How does a small helical protein hold on to a surface where greasy side chains sit among positive charges and exposed loop backbone? That was the chemical problem posed by this site, on a Bet v I/Major latex protein domain-containing protein from Marchantiales. Every structure here was predicted, and every verdict on binding was inferred from those predictions, with nothing measured.

The target sequence was: MPTLVHEVEMEVPAPTVWASLKDQNTIFPKIAPHVFTSIEDIEGPDGVPGSIRKVSFGSIAPGAFVKEKIVDFDMENFSVTAEEIEGGHLLQGFSKWVQKMQVVAVDDVKSKVVLTVEYEYSNQEILERTKGGMTTLFKAFEGYLRHSP

The starting minibinder, 68 residues long, was: LPMKRIEGETPEERAERKRLVEIAERIYNPKLDELEKKLAKAGGADRFKVIDALDALTLAYYKFLGDQ

Folding the sequences together gives this model.
Amino acid sequence: MPTLVHEVEMEVPAPTVWASLKDQNTIFPKIAPHVFTSIEDIEGPDGVPGSIRKVSFGSIAPGAFVKEKIVDFDMENFSVTAEEIEGGHLLQGFSKWVQKMQVVAVDDVKSKVVLTVEYEYSNQEILERTKGGMTTLFKAFEGYLRHSP
Amino acid sequence: LPMKRIEGETPEERAERKRLVEIAERIYNPKLDELEKKLAKAGGADRFKVIDALDALTLAYYKFLGDQ
């Protein structure tokens, strides 16, 4: 099956990145408002398998959204897997988009975010923009974490 | 474990952090507003150029803050 793998290096310890991701619904719309208007837990608690969140996009895609179902959550290995169930890549021709994000320690002060996507359909432009968007988001997140008031 | 700039921050360190954020916002907020106006008017291939510029501005802002 087609799989995309993308890594973003972080000058932040892995436990810090992981712990801060529990607040992504507040942080991501703040640091990337052109991408995210809101991220809402619409069914079940955040980070629980079976829960659903709704991501409403910002000015890059006005009025667009994606609903994601959390299909796996691993506190010990700092990973979460989410499946798009409505909107998002499914409106762009994909019949499957399942995204795993894992925070991996490089050393005591550095980490990397590893994005793995299982998808069905092929659109190289969308795949490249996904990688670029994730780089932008997590480097912004790095800056936020290193200097957040 | 939070980064040092968050925990154990002295009043002086907090004041400097606020000053840096104020400077960054003065530089970057007008540029952000201009790009959002361009995005609202852009169509076709021009939209992707404006989106790329918004991403670049976001990176520059947070790189500035994170490097301080």

The binder's second helix supplied most of the contacts, running from Arg47, beside the target's Ser59–Ile60 loop, to Gly66, beside target Arg146. Its first helix and N-terminal loop supplied the rest. In each round, a script made several swaps in the best design so far, which I'll call the reference.

Round one combined R47F, F48R and D55L, and scored far below the reference. Binder Arg47 had hydrogen-bonded to the target's loop backbone, Phe48 had rested against target Arg129, and Asp55 had hydrogen-bonded to target His34. The variant could not be placed reliably, but losing polar partners and bringing two arginines together were plausible costs.

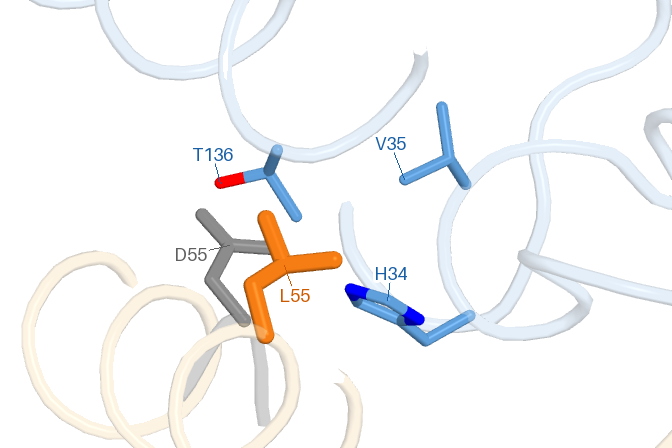
D55L is overlaid on the earlier pose, with the old side chain gray, the new one orange, and target His34, Val35 and Thr136 blue. The close-ups each come from a single predicted structure, whose polar contacts are dashed; only those that persist from model to model count as bonds in the text.

In round two, I6E, R47E, L59G and Y62E were predicted to bind far worse. Binder Tyr62 had nestled among target Ile31, Ala140, Gly143 and Tyr144, with binder Leu59 against target Thr136 and Lys139. No dependable pose emerged. A carboxylate probably suited Tyr62's largely nonpolar patch poorly, though that swap was not isolated.

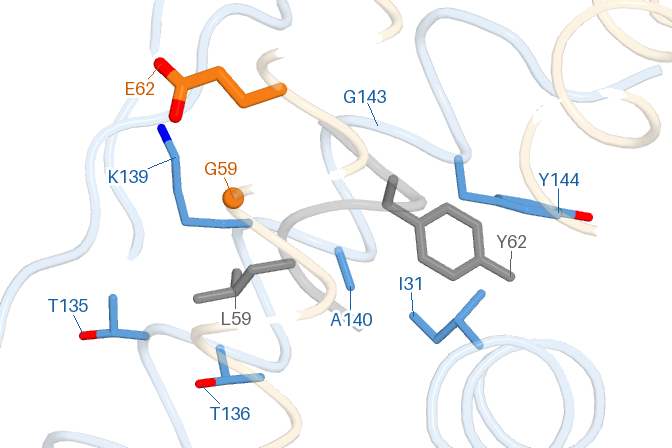
Y62E and L59G are overlaid on the earlier pose, near target Ile31, Thr136, Lys139 and Tyr144.

I6V, L39F and G66Y, in round three, were expected to hurt badly. Leu39, on the binder's first helix, had leaned on target Ser59 and Ile60, while binder Gly66 had made a backbone hydrogen bond to target Arg146. Rings may have crowded either spot, but the new arrangement was too uncertain to tell.

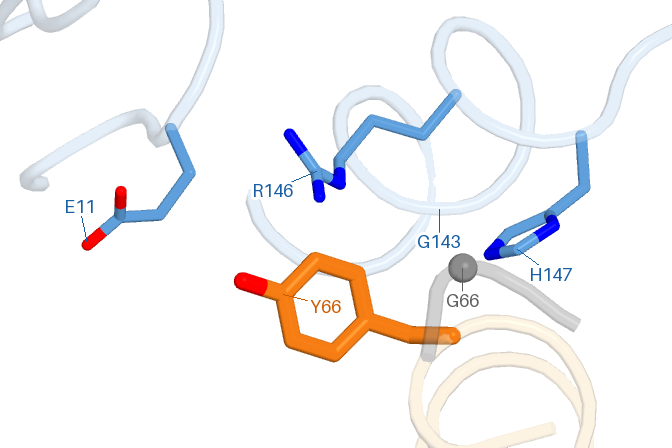
G66Y is shown with target Glu11, Gly143, Arg146 and His147.

Round four brought R17L, R47L and G66Q, which were predicted to destabilize the complex greatly. Both binder arginines had hydrogen-bonded to target backbone, Arg17 at Ser148 and Arg47 at Ser59 and Ile60. Leucine side chains cannot do that, although without a trustworthy pose the cause remained open.

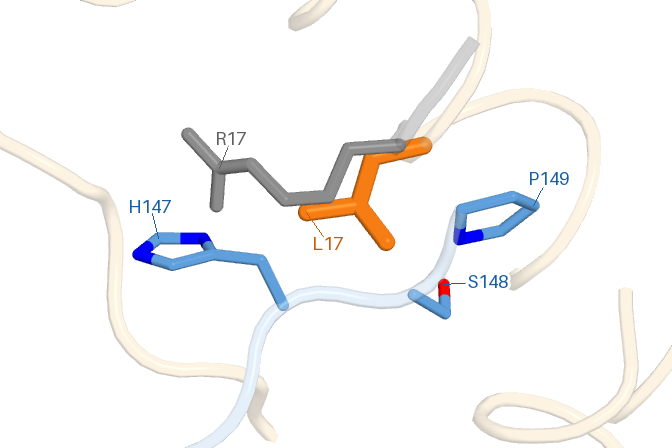
R17L appears beside target His147, Ser148 and Pro149.

With L1Q, E36H, L54Y and Q68K, round five scored below the reference. Binder Glu36 had hydrogen-bonded to target Ser59 and binder Leu54 had lain against target His34, whereas the two chain ends had only grazed the target. That made the helix swaps likelier suspects, but their new contacts were unresolved.

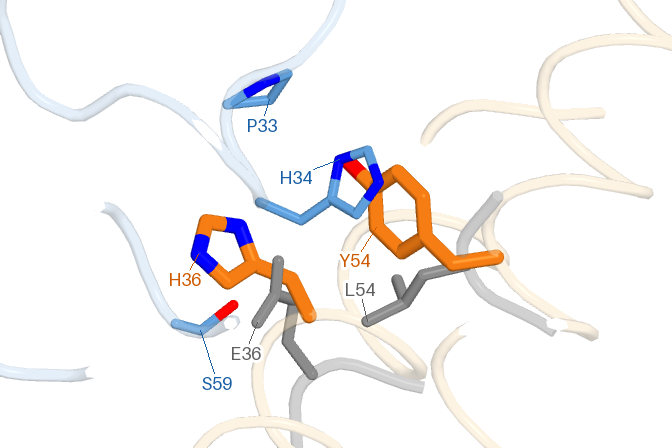
E36H and L54Y are drawn with target Pro33, His34 and Ser59.

Round six tried R5Q, R47T, F48L and Y62S, and predicted binding was far worse. Threonine probably lacked the reach of binder Arg47 toward the target loop, and serine could hardly cover the patch beneath binder Tyr62. The variant found no convincing placement, and the starting design remained the reference.

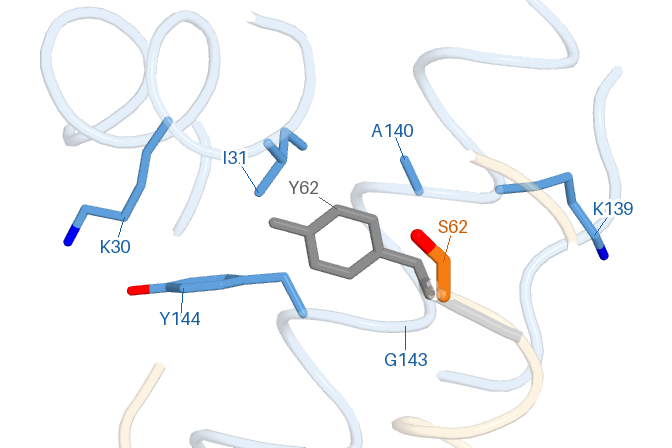
Y62S is shown among target Ile31, Ala140, Gly143 and Tyr144.

Round seven tried R17Q, L59W and Q68T, and scored far above the reference. Binder Trp59 lay against target Lys139 but gave up leucine's contact with Thr136. Binder Gln17 lost arginine's hold on the target's C-terminal end, and Thr68 made no lasting contact. These contacts did not explain the gain. All three swaps were carried forward.

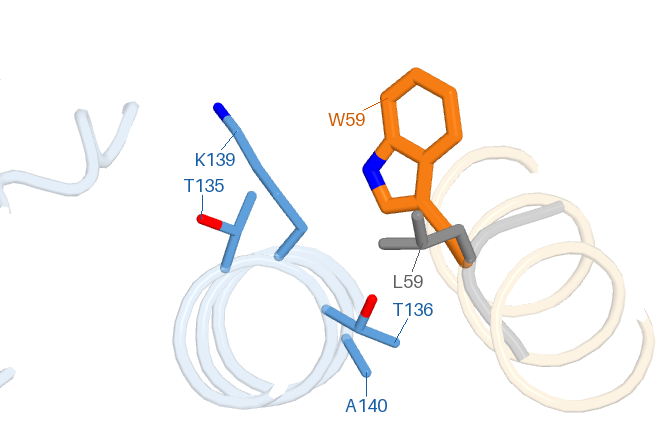
L59W appears with target Thr135, Thr136, Lys139 and Ala140.

In round eight, Q17R, D33A, W59L and T68N were predicted to bind better. Binder Leu59 regained target Thr136, Asn68 brushed target His147, and neither Arg17 nor Ala33 held a steady contact. Elsewhere, binder Leu1 settled against target Tyr144 and His147, and binder Pro2 against target Pro149. That added packing may have helped, though no single swap could take credit. This variant became the reference.

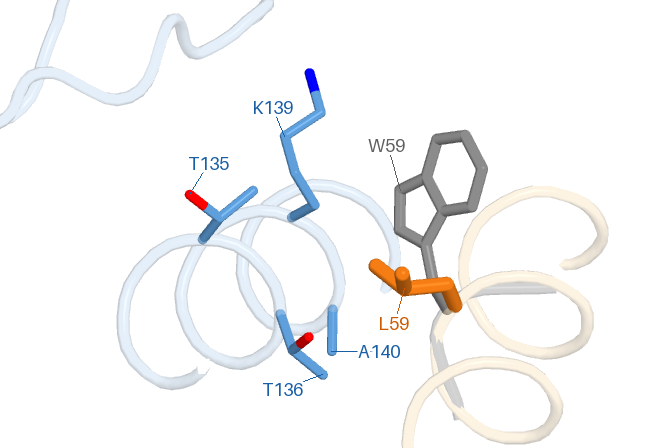
W59L appears with target Thr135, Thr136, Lys139 and Ala140.

M3Q, Y62W and G66W made up round nine and were expected to hurt greatly. Binder Trp62 kept tyrosine's neighbors and added a hydrogen bond to the backbone of target Ile31, while binder Trp66 reached target Glu11, Glu142 and Arg146. However, the binder's first three residues lost their packing. Perhaps the larger rings were accommodated at that loop's expense.

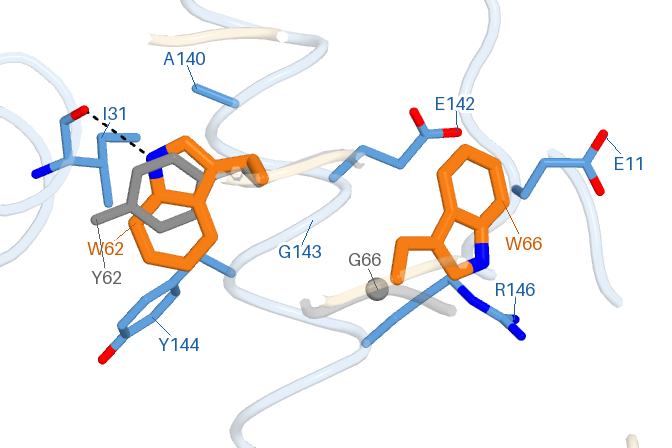
Y62W and G66W are drawn with target Glu11, Ile31, Glu142, Tyr144 and Arg146.

Round ten, with K4L, E36T, L39Y and F48Q, scored far below the reference. Binder Lys4 had stretched along the target's C-terminal residues and hydrogen-bonded to the backbone of target Leu145. Binder Glu36 and Leu39 had both met target Ser59. The swaps thus touched both ends of the interface, and no reliable pose showed which mattered.

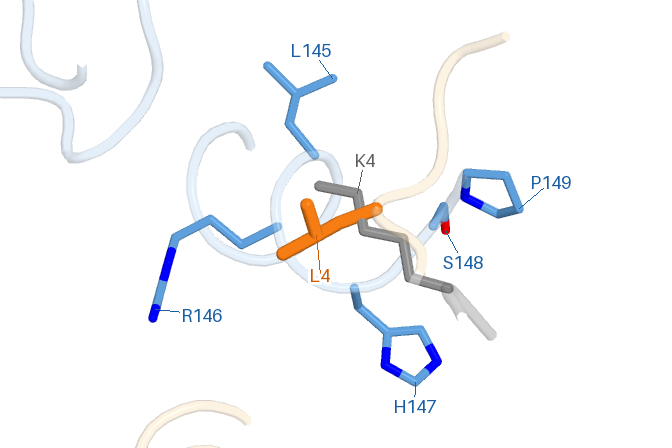
K4L is overlaid on the earlier pose, beside target Leu145 through Pro149.

For round eleven, M3R, K4R and F48P left predicted binding about the same. The binder's N-terminal contacts fell away, and Pro48 only skimmed target Arg129. Meanwhile, binder Arg14 and Arg17 gained hydrogen bonds to the backbone of target Pro149 and Ser148, respectively, possibly compensating. The reference was kept.

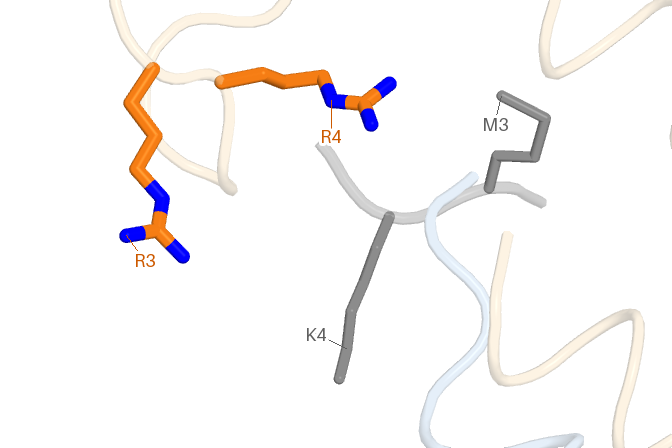
K4R and M3R are shown with the old binder laid onto the new pose and no target residue near enough to draw.

Round twelve introduced K4F, E36R, F48L and L59K, which were predicted to destabilize the complex severely. Binder Leu59 had touched target Lys139, so a lysine there might have met charge repulsion. That remained a guess, since the variant's placement was uncertain and three other contacting residues had changed.

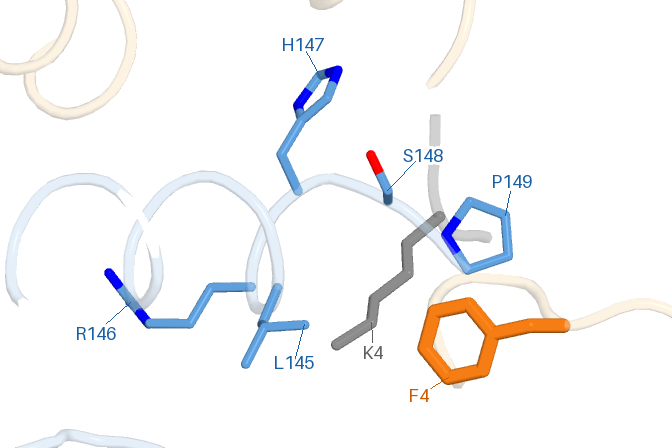
K4F is overlaid on the earlier pose, beside target Leu145 through Pro149.

L1S, K4Y, E36S and L59E, in round thirteen, scored about level with the reference and were not kept. Binder Glu59 hydrogen-bonded to target Thr136, and its charge may have suited nearby Lys139. Binder Ser36 lost glutamate's hydrogen bond to target Ser59. Once again the binder's N-terminus let go while its Arg14 and Arg17 engaged the target's tail.

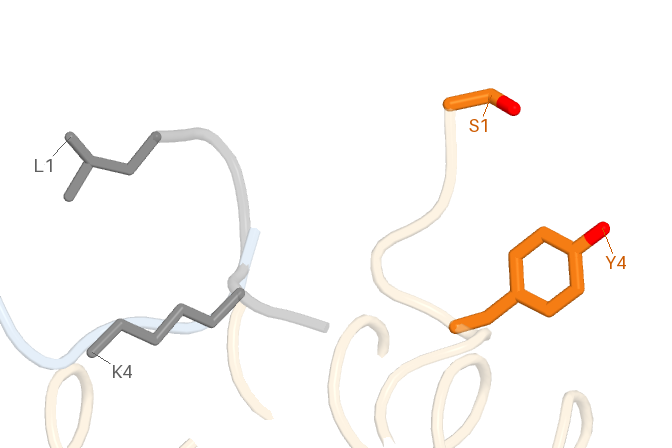
K4Y and L1S are shown with the old binder laid onto the new pose and no target residue within drawing range.

Round fourteen combined M3Q, F48I, D55H and N68F, and was predicted to bind worse. Binder His55 preserved aspartate's contacts with target His34 and Thr136, but Ile48 lost target Arg129, and the binder's first three residues lost their packing. Similar losses had been tolerated in round eleven, so the missing negative charge at binder position 55 may have mattered.

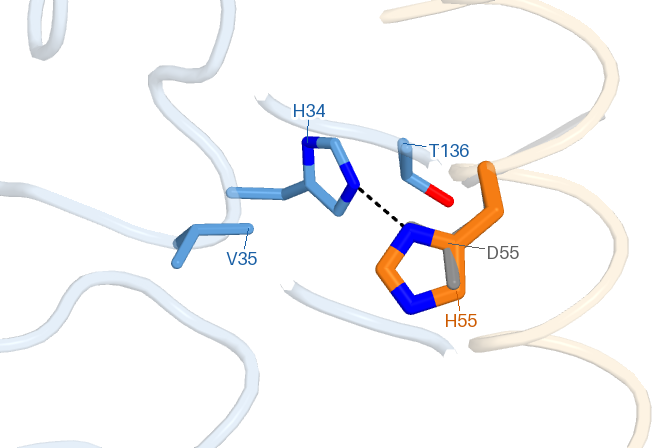
D55H is drawn with target His34, Val35 and Thr136.

In round fifteen, V21R, Y62I, L65F and D67S were expected to hurt substantially. Binder Val21 and Leu65 had both pressed against target His147, and binder Asp67 had formed a salt bridge with target Arg146. No clear pose resulted, but removing that charge along with the ring of binder Tyr62 offered a plausible explanation.

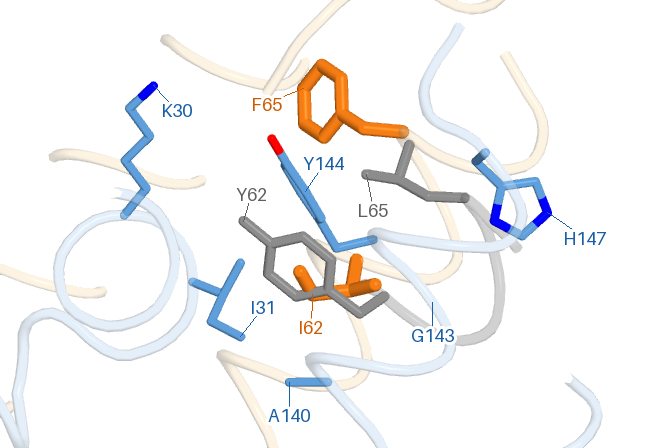
Y62I and L65F appear with target Ile31, Ala140, Tyr144 and His147.

Round sixteen brought L32P, L39F, I51R and L65I, and scored far below the reference. Binder Leu39 and Ile51 had made nonpolar contacts with target Ile60. Arginine could have spoiled that cluster, and proline could have kinked the binder's first helix, although the modelled pose was too doubtful to confirm either.

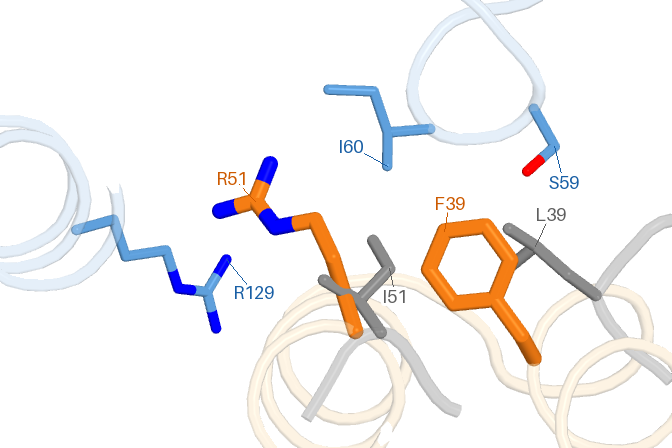
L39F and I51R are shown with target Ser59, Ile60 and Arg129.

The best design overall came from round eight: LPMKRIEGETPEERAERKRLVEIAERIYNPKLAELEKKLAKAGGADRFKVIDALDALTLAYYKFLGDN

It scored far above the start and had a confidently predicted interface, yet differed only by D33A and Q68N. Neither residue made substantial target contact. Alanine may have steadied the binder's first helix, but that swap was never tested alone.

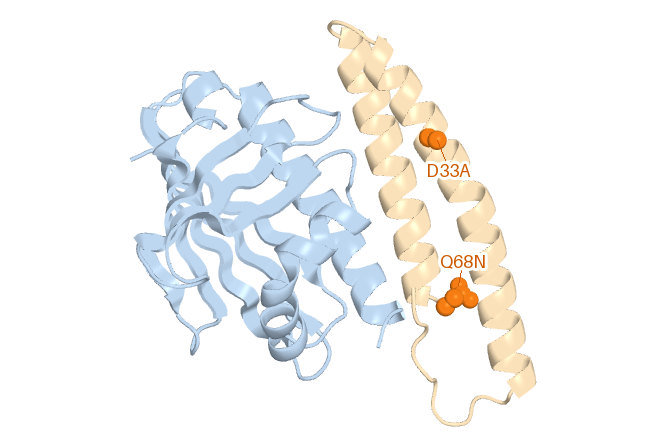
The whole final complex has the target in pale blue, the binder in pale orange, and the side chains changed by D33A and Q68N as orange spheres.

So what did this target want? The predictions favored aliphatic side chains at binder positions 39 and 51 against target Ile60, an arginine at 47 reaching that loop's backbone, and a tyrosine at 62 over target Ile31, Ala140 and Tyr144. The favored design also set binder Asp52 and Asp67 against target Arg129 and Arg146, binder Leu54 and Asp55 against target His34, and binder Val21 and Leu65 against target His147, with glycine at binder position 66.

Binder position 59 accepted leucine, tryptophan or glutamate, and the N-terminal contacts appeared replaceable. Because swaps always came in groups, the warnings remained inferences: the predictions argued against replacing binder Arg47, Asp55 or Tyr62, adding bulk at 39 or 66, placing positive charge at 51 or 59, and putting proline within the first helix.